# Substitutions in a minibinder against the toxin RelE

The target is the addiction module toxin RelE from the Bacteroidota/Chlorobiota group.

Target sequence: MKFSLIKIEQFSGERSTFYTIQLEDGVVLFDEFLEENSKIYEKELKNITQRIRSMANQTGAQEHFFRQKEGKPGDGVCALYDQPKSKLRLYCIRYGNAIVILGGGGRKTTRTLQEDPKLDKENKLMRELSQKITVRVKAGEIDFSVDELEFIGNLEFYD

Starting binder sequence: NEELDELATLRIDNISAVLTVIGQIQDDDDGEEKARLRRRVSEILEQMAAARARMDEVTAELARQ

Co-folded model of the target and the binder:
């Protein structure tokens, strides 16, 4: 699988930095998420945006802003939501409180991900991406900047 | 490819722009101001779609080479 990590400069600040993922075919995951949800979920996206800005400039990407039950233990995949009972999910990968990778998502209408093929596929994709990124970090091929706010190294992935 | 890189940058700028405008919509804004901001959201979404369509064209052209 080929993909790259792309920094979103305007969402990045002194407390956390935000990235998204571009796939080989040119698809940007967060771009698709916004195209699908911006008109229908305007209020939810306003709340998510305020949360992103607060994390970037004031609080860092603290764990309680995310739902951890969106992936396997230890794989780093979680979901950003606007409030505890929100229907809208934005899948993310966190590295500490400093780096967040924004993926795709959508409306959760079912009890399990397996009942929603789109969300199940997007969750599985995010878990695969998280594994590939973590392998490079553990191998020392991607490092963190001194302030831990940025990835350093080759952010283009080729398998 | 320089054009694909420029389009990728434009898409990231559009992501930031659409969310910035959504964040400006206040519940207590009058209807005219809300309509203006929602038109701006729609314009940015159209720009995102156009950039995607151009990327598809460039990718297809490169595949023919």
């Amino acid at each position: 699988m080929k993909f790259s990590l792309i920094k979103i400069e305007q969402f990045s600040g002194e407390r956390s930095t935000f990235y998204t993922i571009q796939l080989e075919d040119g698809v940007v995951l967060f771009d698709e998420f916004l195209e699908e949800n911006s008109k229908i979920y305007e209020k939810e996206l306003k709340n998510i945006t305020q949360r992103i800005r607060s994390m970037a400039n004031q609080t860092g990407a603290q764990e309680h802003f995310f739902r951890q039950k969106e992936g396997k233990p230890g794989d780093g995949v979680c979901a950003l939501y606007d409030q505890p009972k929100s229907k809208l999910r934005l899948y993310c990968i966190r590295y500490g409180n400093a780096i967040v990778i924004l993926g795709g998502g959508g409306r959760k209408t079912t009890r399990t991900l397996q009942e929603d093929p789109k969300l199940d596929k997007e969750n599985k994709l995010m878990r695969e991406l998280s594994q590939k990124i973590t392998v490079r970090v553990k191998a020392g091929e991607i490092d963190f900047s001194v302030d831990e706010l940025e990835f350093i190294g080759n952010l283009e992935f080729y398998d | 490819n320089e054009e694909l890189d420029e389009l990728a940058t434009l898409r990231i700028d559009n992501i930031s722009a659409v969310l910035t405008v959504i964040g400006q919509i206040q519940d207590d804004d009058d209807g005219e101001e809300k309509a203006r901001l929602r038109r701006r959201v729609s314009e940015i979404l159209e720009q995102m779609a156009a950039a995607r369509a151009r990327m598809d064209e460039v990718t297809a052209e490169l595949a023919r080479q």

None of these binders has been made or assayed, and all structures and binding effects are computed predictions.

1. What does L19A+R38L+A49I do to the starting binder, whose L19 rests against target F11, F30 and L34, whose R38 forms a salt bridge with target E42, and whose A49 grazes target E35? Predicted binding is reduced, and the candidate cannot be placed reliably on the target. Alanine probably leaves a hydrophobic patch poorly covered, and leucine cannot replace the charge of arginine, but the effects are not separable here.

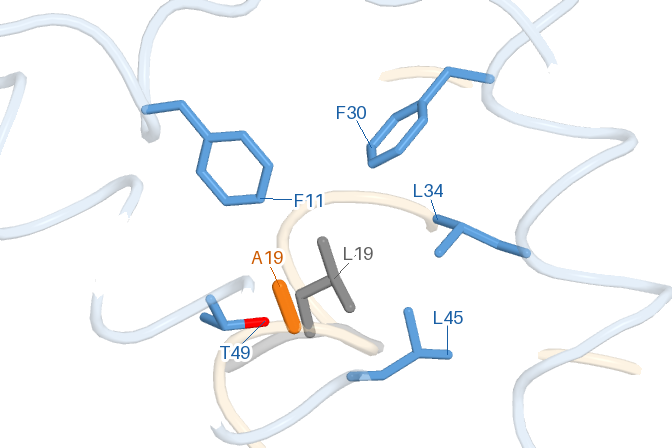
Binder L19A is overlaid on the earlier pose, with the old side chain in gray, the new one in orange and target F11, F30, L34, L45 and T49 in blue. Here and below, any dashes link polar atoms that lie close in one sampled model; some don't hold up in repeat predictions, and the text doesn't count them.

2. How does D13A+Q26D+S42D fare, given that binder D13 has no steady partner, Q26 in the loop brushes target K46, and S42 in the second helix brushes target K39? Predicted binding is essentially unchanged, so the starting design stays. Binder D42 gains a salt bridge with target K39, while the other positions engage no more than before. An exposed charge pair may earn little more than it costs to pull its partners away from water.

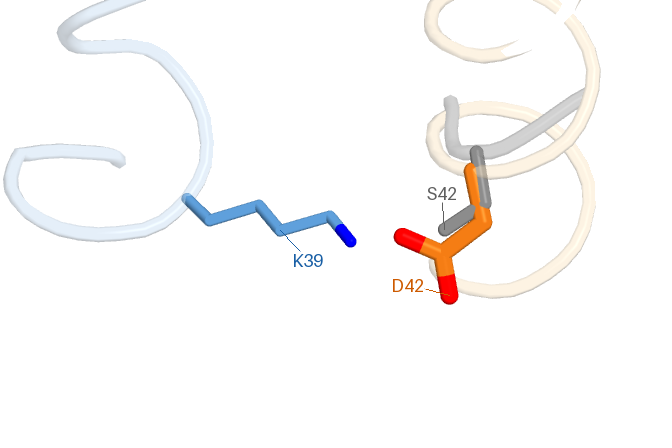
Binder S42D is shown with target K39.

3. What happens with S42D alone, replacing the binder serine that just reaches target K39? Again, predicted binding is about the same, and the substitution is not kept. This time the modelled pose is uncertain, so even the salt bridge seen in the previous candidate is in doubt.

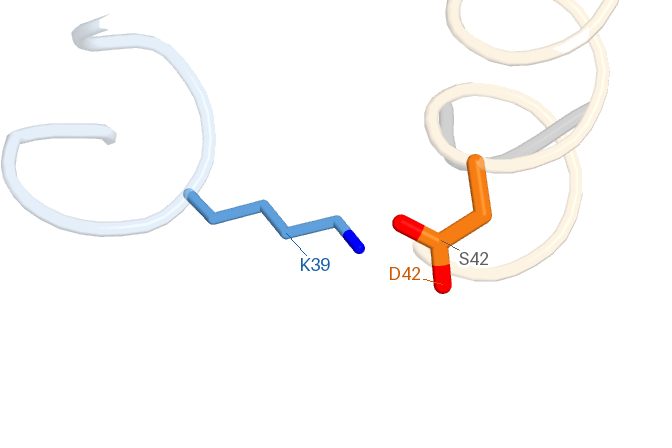
Target K39 appears beside binder S42D.

4. In the binder's first helix, S16 lies against target Q10 and L19 against target F11, F30 and L34, so what follows from S16T+L19N? The pair is expected to reduce affinity. No dependable pose emerges, but a polar amide is plausibly a poor partner for phenylalanine and leucine side chains. Threonine, which favors helices only weakly, could also contribute at position 16.

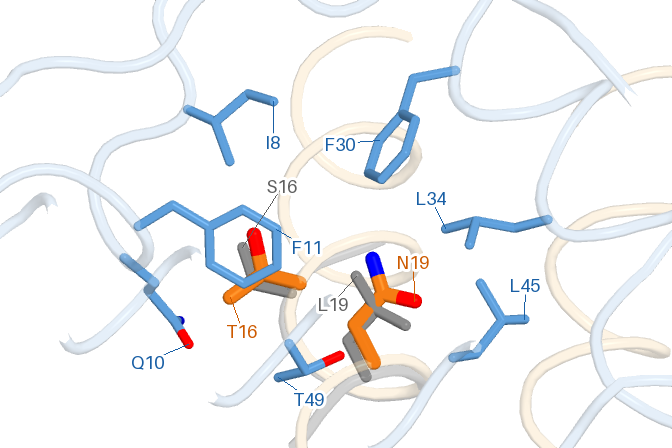
Binder L19N and S16T are laid onto the earlier pose near target I8, Q10, F11, F30, L34, L45 and T49.

5. What about R11H+L19E, which changes the same leucine along with a binder arginine that hydrogen-bonds to the target's G26 backbone, leans on its V28 and pairs with its D31? Predicted binding is reduced, with no trustworthy placement, and the starting design remains the best so far. Glutamate would bring a charge onto a nonpolar surface, while histidine, shorter and mostly neutral, would probably lose the salt bridge.

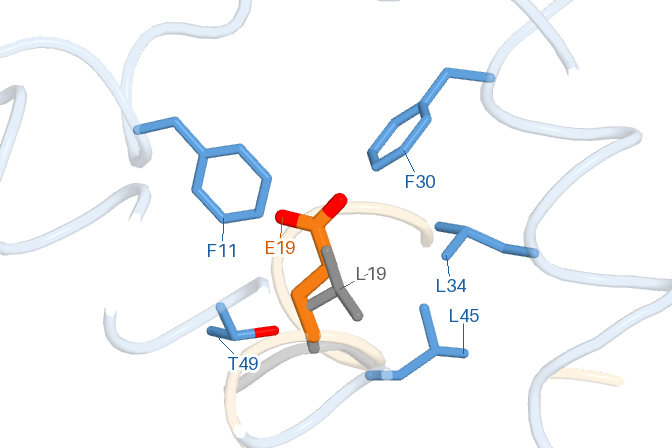
Binder L19E is superimposed on the earlier pose among target F11, F30, L34, L45 and T49.

6. Where does R11K+G23E+T59R lead, when binder R11 engages target G26, V28 and D31, G23 hardly reaches target K46, and T59 has no lasting contact? Predicted binding is greatly improved, and this becomes the best design so far. Binder E23 lies against target T49 and R53 and forms a salt bridge with the latter. In the second helix, R59 meets target D25, and M55 settles against target G26. Binder K11 retains the contacts with target G26 and V28 but lacks the bridge to D31. The added contacts at positions 23 and 59 are the likely source of the gain, although this candidate isolates neither.

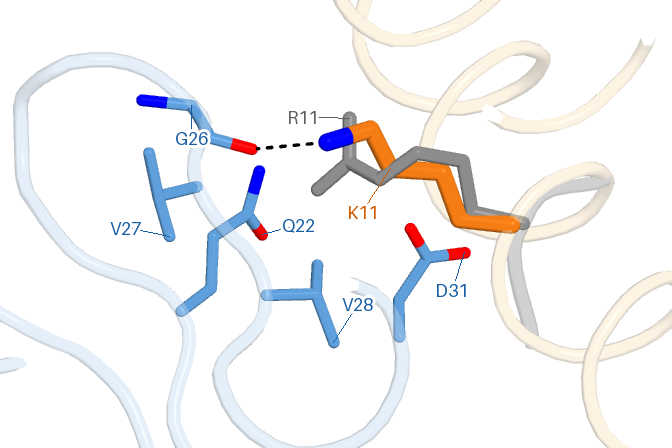
Binder R11K is shown with target Q22, G26, V27, V28 and D31.

7. With binder E23 now paired with target R53, M48 resting on target D31 and E35, and R59 on target D25, what comes of E23D+M48V+R59M? A large reduction in affinity is expected, and the pose is unresolved. Aspartate keeps the charge but may be too short for the same pairing. Valine offers less reach and suits a helix less well than methionine, and R59M removes a positive charge beside an acidic target loop. Any of these could matter.

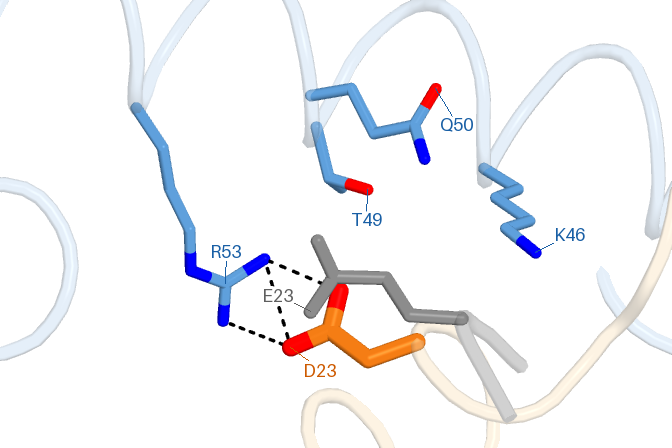
Binder E23D is drawn with target K46, T49, Q50 and R53.

8. How does the best design so far respond to K11R+S16G, where its K11 touches target V28 and the G26 backbone, and its S16 touches target Q10? Predicted binding is reduced. Binder R11 forms a salt bridge with target D31 but gives up the lysine's contacts, and G16 scarcely reaches target Q10. Glycine removes a side chain and tends to loosen a helix, which makes it a reasonable suspect, though it is not tried alone.

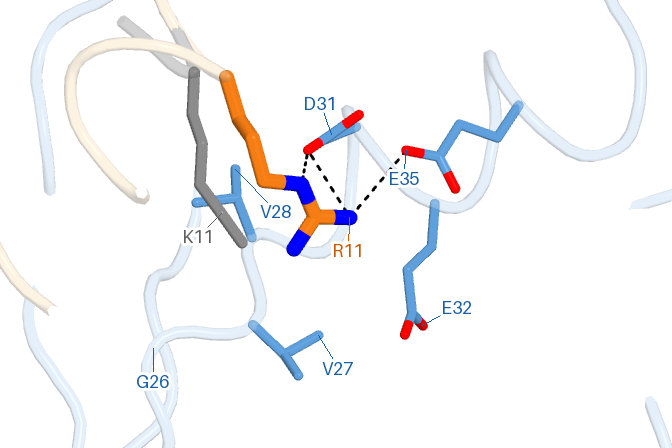
Binder K11R appears among target G26, V27, V28, D31, E32 and E35.

9. What is the effect of E23I by itself, replacing the binder glutamate that lies on target T49 and pairs with target R53? Predicted binding is sharply reduced, and no reliable pose remains. Here the loss belongs to a single position. Isoleucine supplies bulk without charge, which suggests that the attraction to target R53 is much of what glutamate contributes.

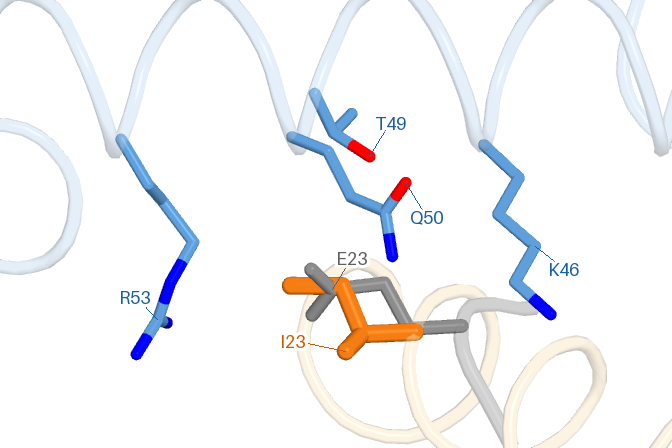
Target K46, T49, Q50 and R53 are shown around binder E23I.

10. What should we expect from L19E+R52E, with binder L19 covering target F11, F30 and L34, and binder R52 bridging to target E35? This candidate is expected to reduce affinity greatly. Its placement is uncertain, but chemistry suggests two liabilities: a carboxylate pressed against hydrophobic side chains, and a reversed charge facing an acidic stretch of target helix.

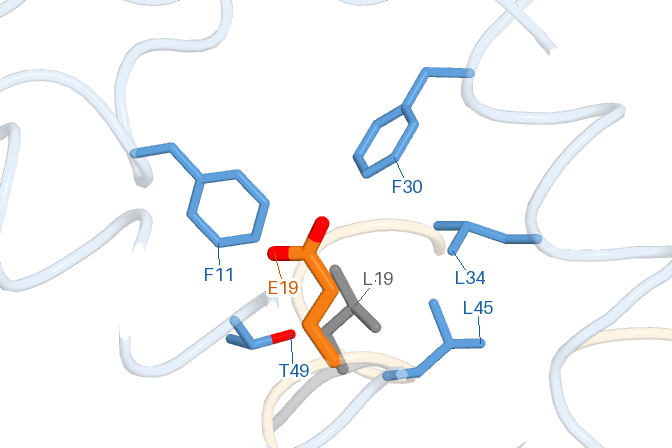
Binder L19E is set on the earlier pose beside target F11, F30, L34, L45 and T49.

11. Binder M48 lies against the target's acidic D31 and E35, so what does M48R do? Predicted binding is strongly reduced. The charges look complementary, yet there is no dependable pose, and thus no contacts to explain the loss. Perhaps an uncharged, flexible side chain fits this spot better than another arginine one turn from binder R52.

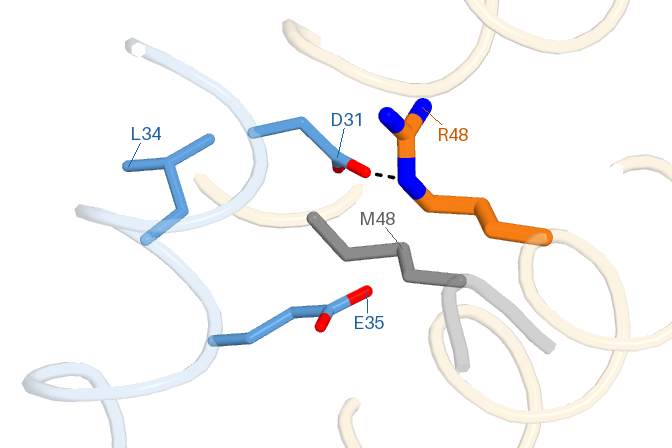
Binder M48R is shown with target D31, L34 and E35.

12. How does R38H+M55L turn out, when binder R38 forms a salt bridge with target E42 and binder M55 sits against target G26? Expected affinity falls a long way, and the binder cannot be positioned with confidence. Histidine probably fails to maintain the charge pair, and branched leucine may fit the target loop differently. Their shares of the loss are unknown.

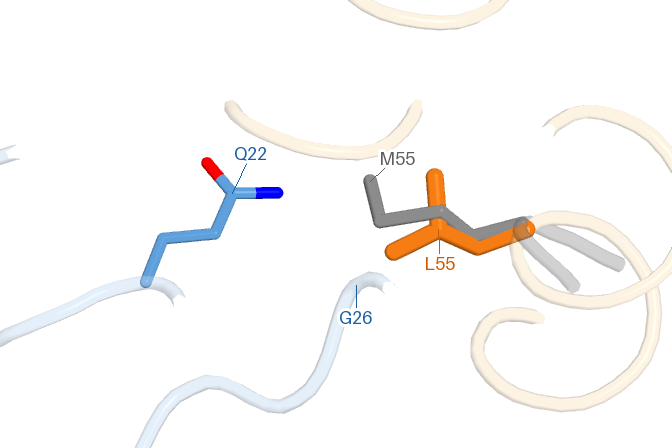
Binder M55L is overlaid on the earlier pose next to target Q22 and G26.

13. What results from I25R+A49R+R52N, given that binder I25 rests on target E42 and hydrogen-bonds through its backbone to target K46, while binder A49 skims target E35 and binder R52 pairs with it? Predicted binding is greatly reduced, with no settled pose, so candidate 6 remains the best design so far. Asparagine cannot preserve the salt bridge, and an arginine in the binder's loop might be repelled by target K43 and K46, but neither explanation is isolated.

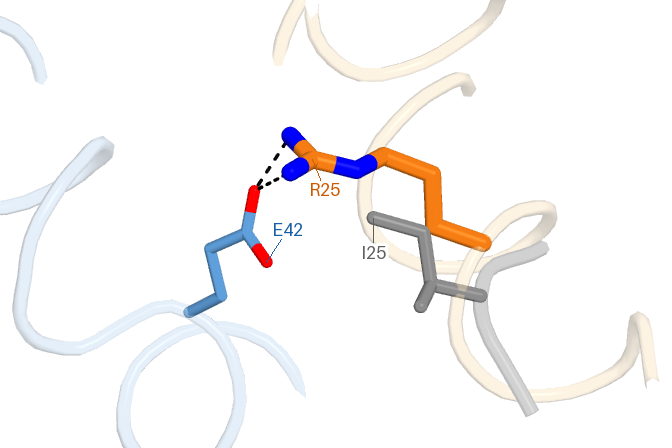
Binder I25R is drawn beside target E42.

14. Near the start of the binder's first helix, A8 only brushes target Q22, so what does A8L change? It is expected to enhance affinity greatly, and it is carried forward. Binder L8 makes close contact with I6 and Q22 on the target's strands. Nearby, binder K11 gains a salt bridge with target D31 and loses its hydrogen bond to the target G26 backbone. Leucine probably fills space that alanine leaves open, extending the hydrophobic face formed by binder I12, I15 and L19.

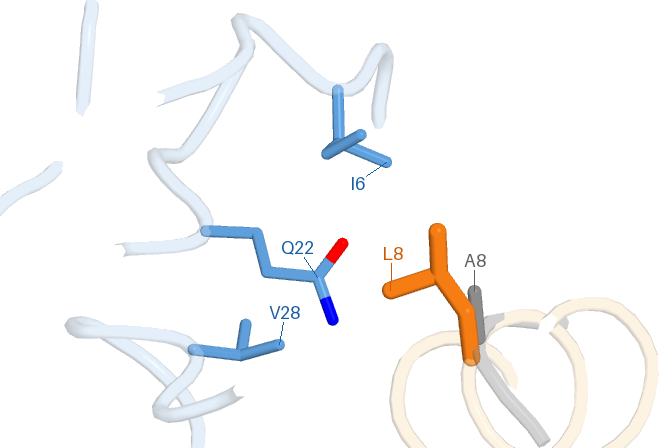
Binder A8L appears with target I6, Q22 and V28.

15. On this new background, where binder K11 contacts target V28 and D31 and binder M55 lies on target G26, what does K11R+M55D bring? Predicted binding is improved, making this the best design so far. Binder R11 keeps the contact with target V28 and the salt bridge to D31, and adds a hydrogen bond to the G26 backbone. Binder D55 only skirts the target. Elsewhere, binder R52 moves its salt bridge from target E35 to D31, while binder I15 and M48 ease away from target F11 and D31, respectively. Arginine's broader hydrogen-bonding group may help, but K11R also appears in the less favorable candidate 8, so it cannot take the credit alone.

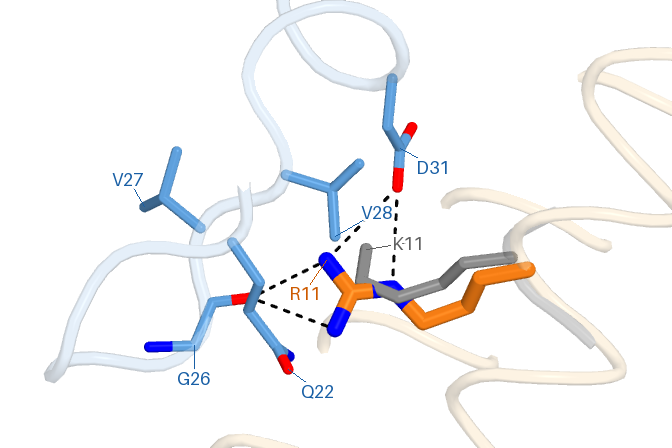
Target Q22, G26, V27, V28 and D31 are drawn around binder K11R.

16. Now that binder M48 makes only glancing contact with target D31 and L34, how does M48R fare? Predicted binding is reduced, and methionine stays. Binder R48 does form salt bridges with target D31 and E35, along with a hydrogen bond to the D31 backbone. However, binder R52 leaves target D31 for E32, and binder R11 loses its contact with target V28. The new arginine seems to compete with its neighbors for an acidic patch that is already served.

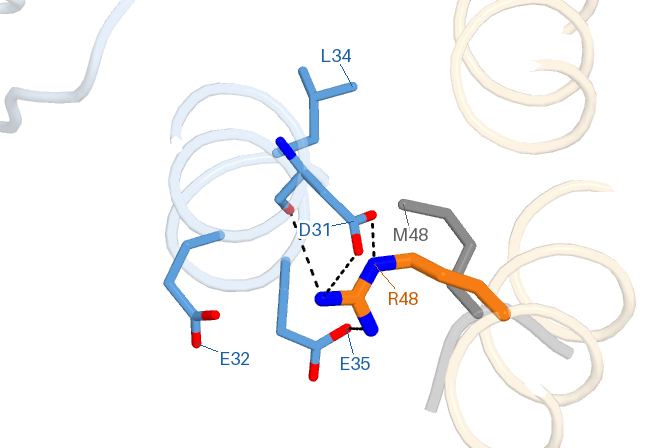
Binder M48R is shown among target D31, E32, L34 and E35.

17. What does L19T do on its own, replacing the binder leucine that covers target F11, F30 and L34? Predicted binding is about unchanged, and leucine is retained. Binder T19 still touches target F11 and L34, and trades F30 for T49. Meanwhile, binder I15 reaches target F11, and binder E23 gains a hydrogen bond to target T49 and contact with Q50. Threonine's methyl group and these adjustments may make up for the lost bulk. Leucine is therefore not indispensable in this background, and the earlier losses involving position 19 all include other substitutions.

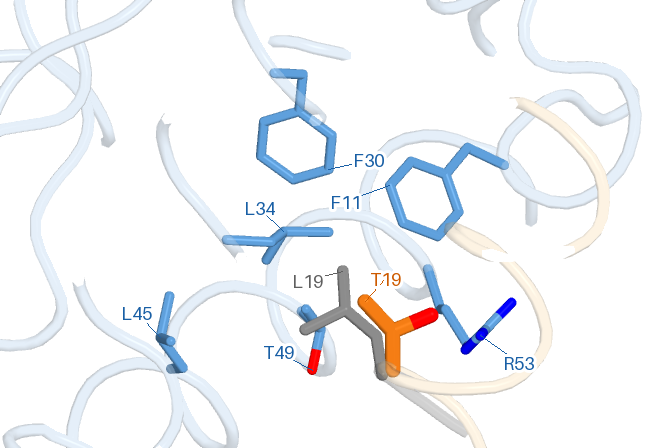
Binder L19T appears with target F11, F30, L34, L45, T49 and R53.

The best design overall is candidate 15, whose predicted binding is greatly improved over the start. It carries A8L+G23E+M55D+T59R, with position 11 back at its original arginine.

Final binder sequence: NEELDELLTLRIDNISAVLTVIEQIQDDDDGEEKARLRRRVSEILEQMAAARARDDEVRAELARQ

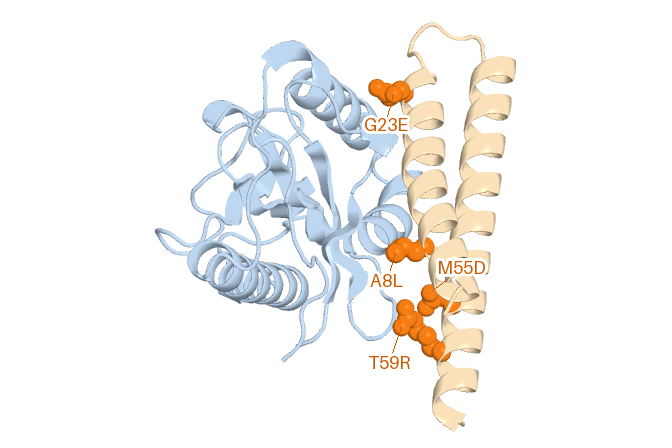
The whole final complex shows the target in pale blue and the binder in pale orange, with side chains that differ from the start as orange spheres.

What, then, does this target want from a binder? The predictions favor a hydrophobic face along the first helix, with binder L8 and I12 against target I6, and binder I15 and L19 over the patch formed by target F11, F30 and L34. Leucine in place of alanine at position 8 is the clearest single gain. Position 19 accepts leucine or threonine, whereas candidates with alanine, asparagine or glutamate there fare worse.

Around that face, the predictions favor long side chains of complementary charge. Binder E23 opposite target R53 has the most direct support. Binder R11 and R52 at target D31, R38 at target E42, and R59 beside target D25 fit the same pattern, though they are only ever changed in combinations. The predictions argue against isoleucine at binder position 23 and arginine at 48 and, less directly, against glycine at 16 or removing the positive charge at 38 or 52. An extra salt bridge is no assurance of better predicted binding, especially when it displaces one already there.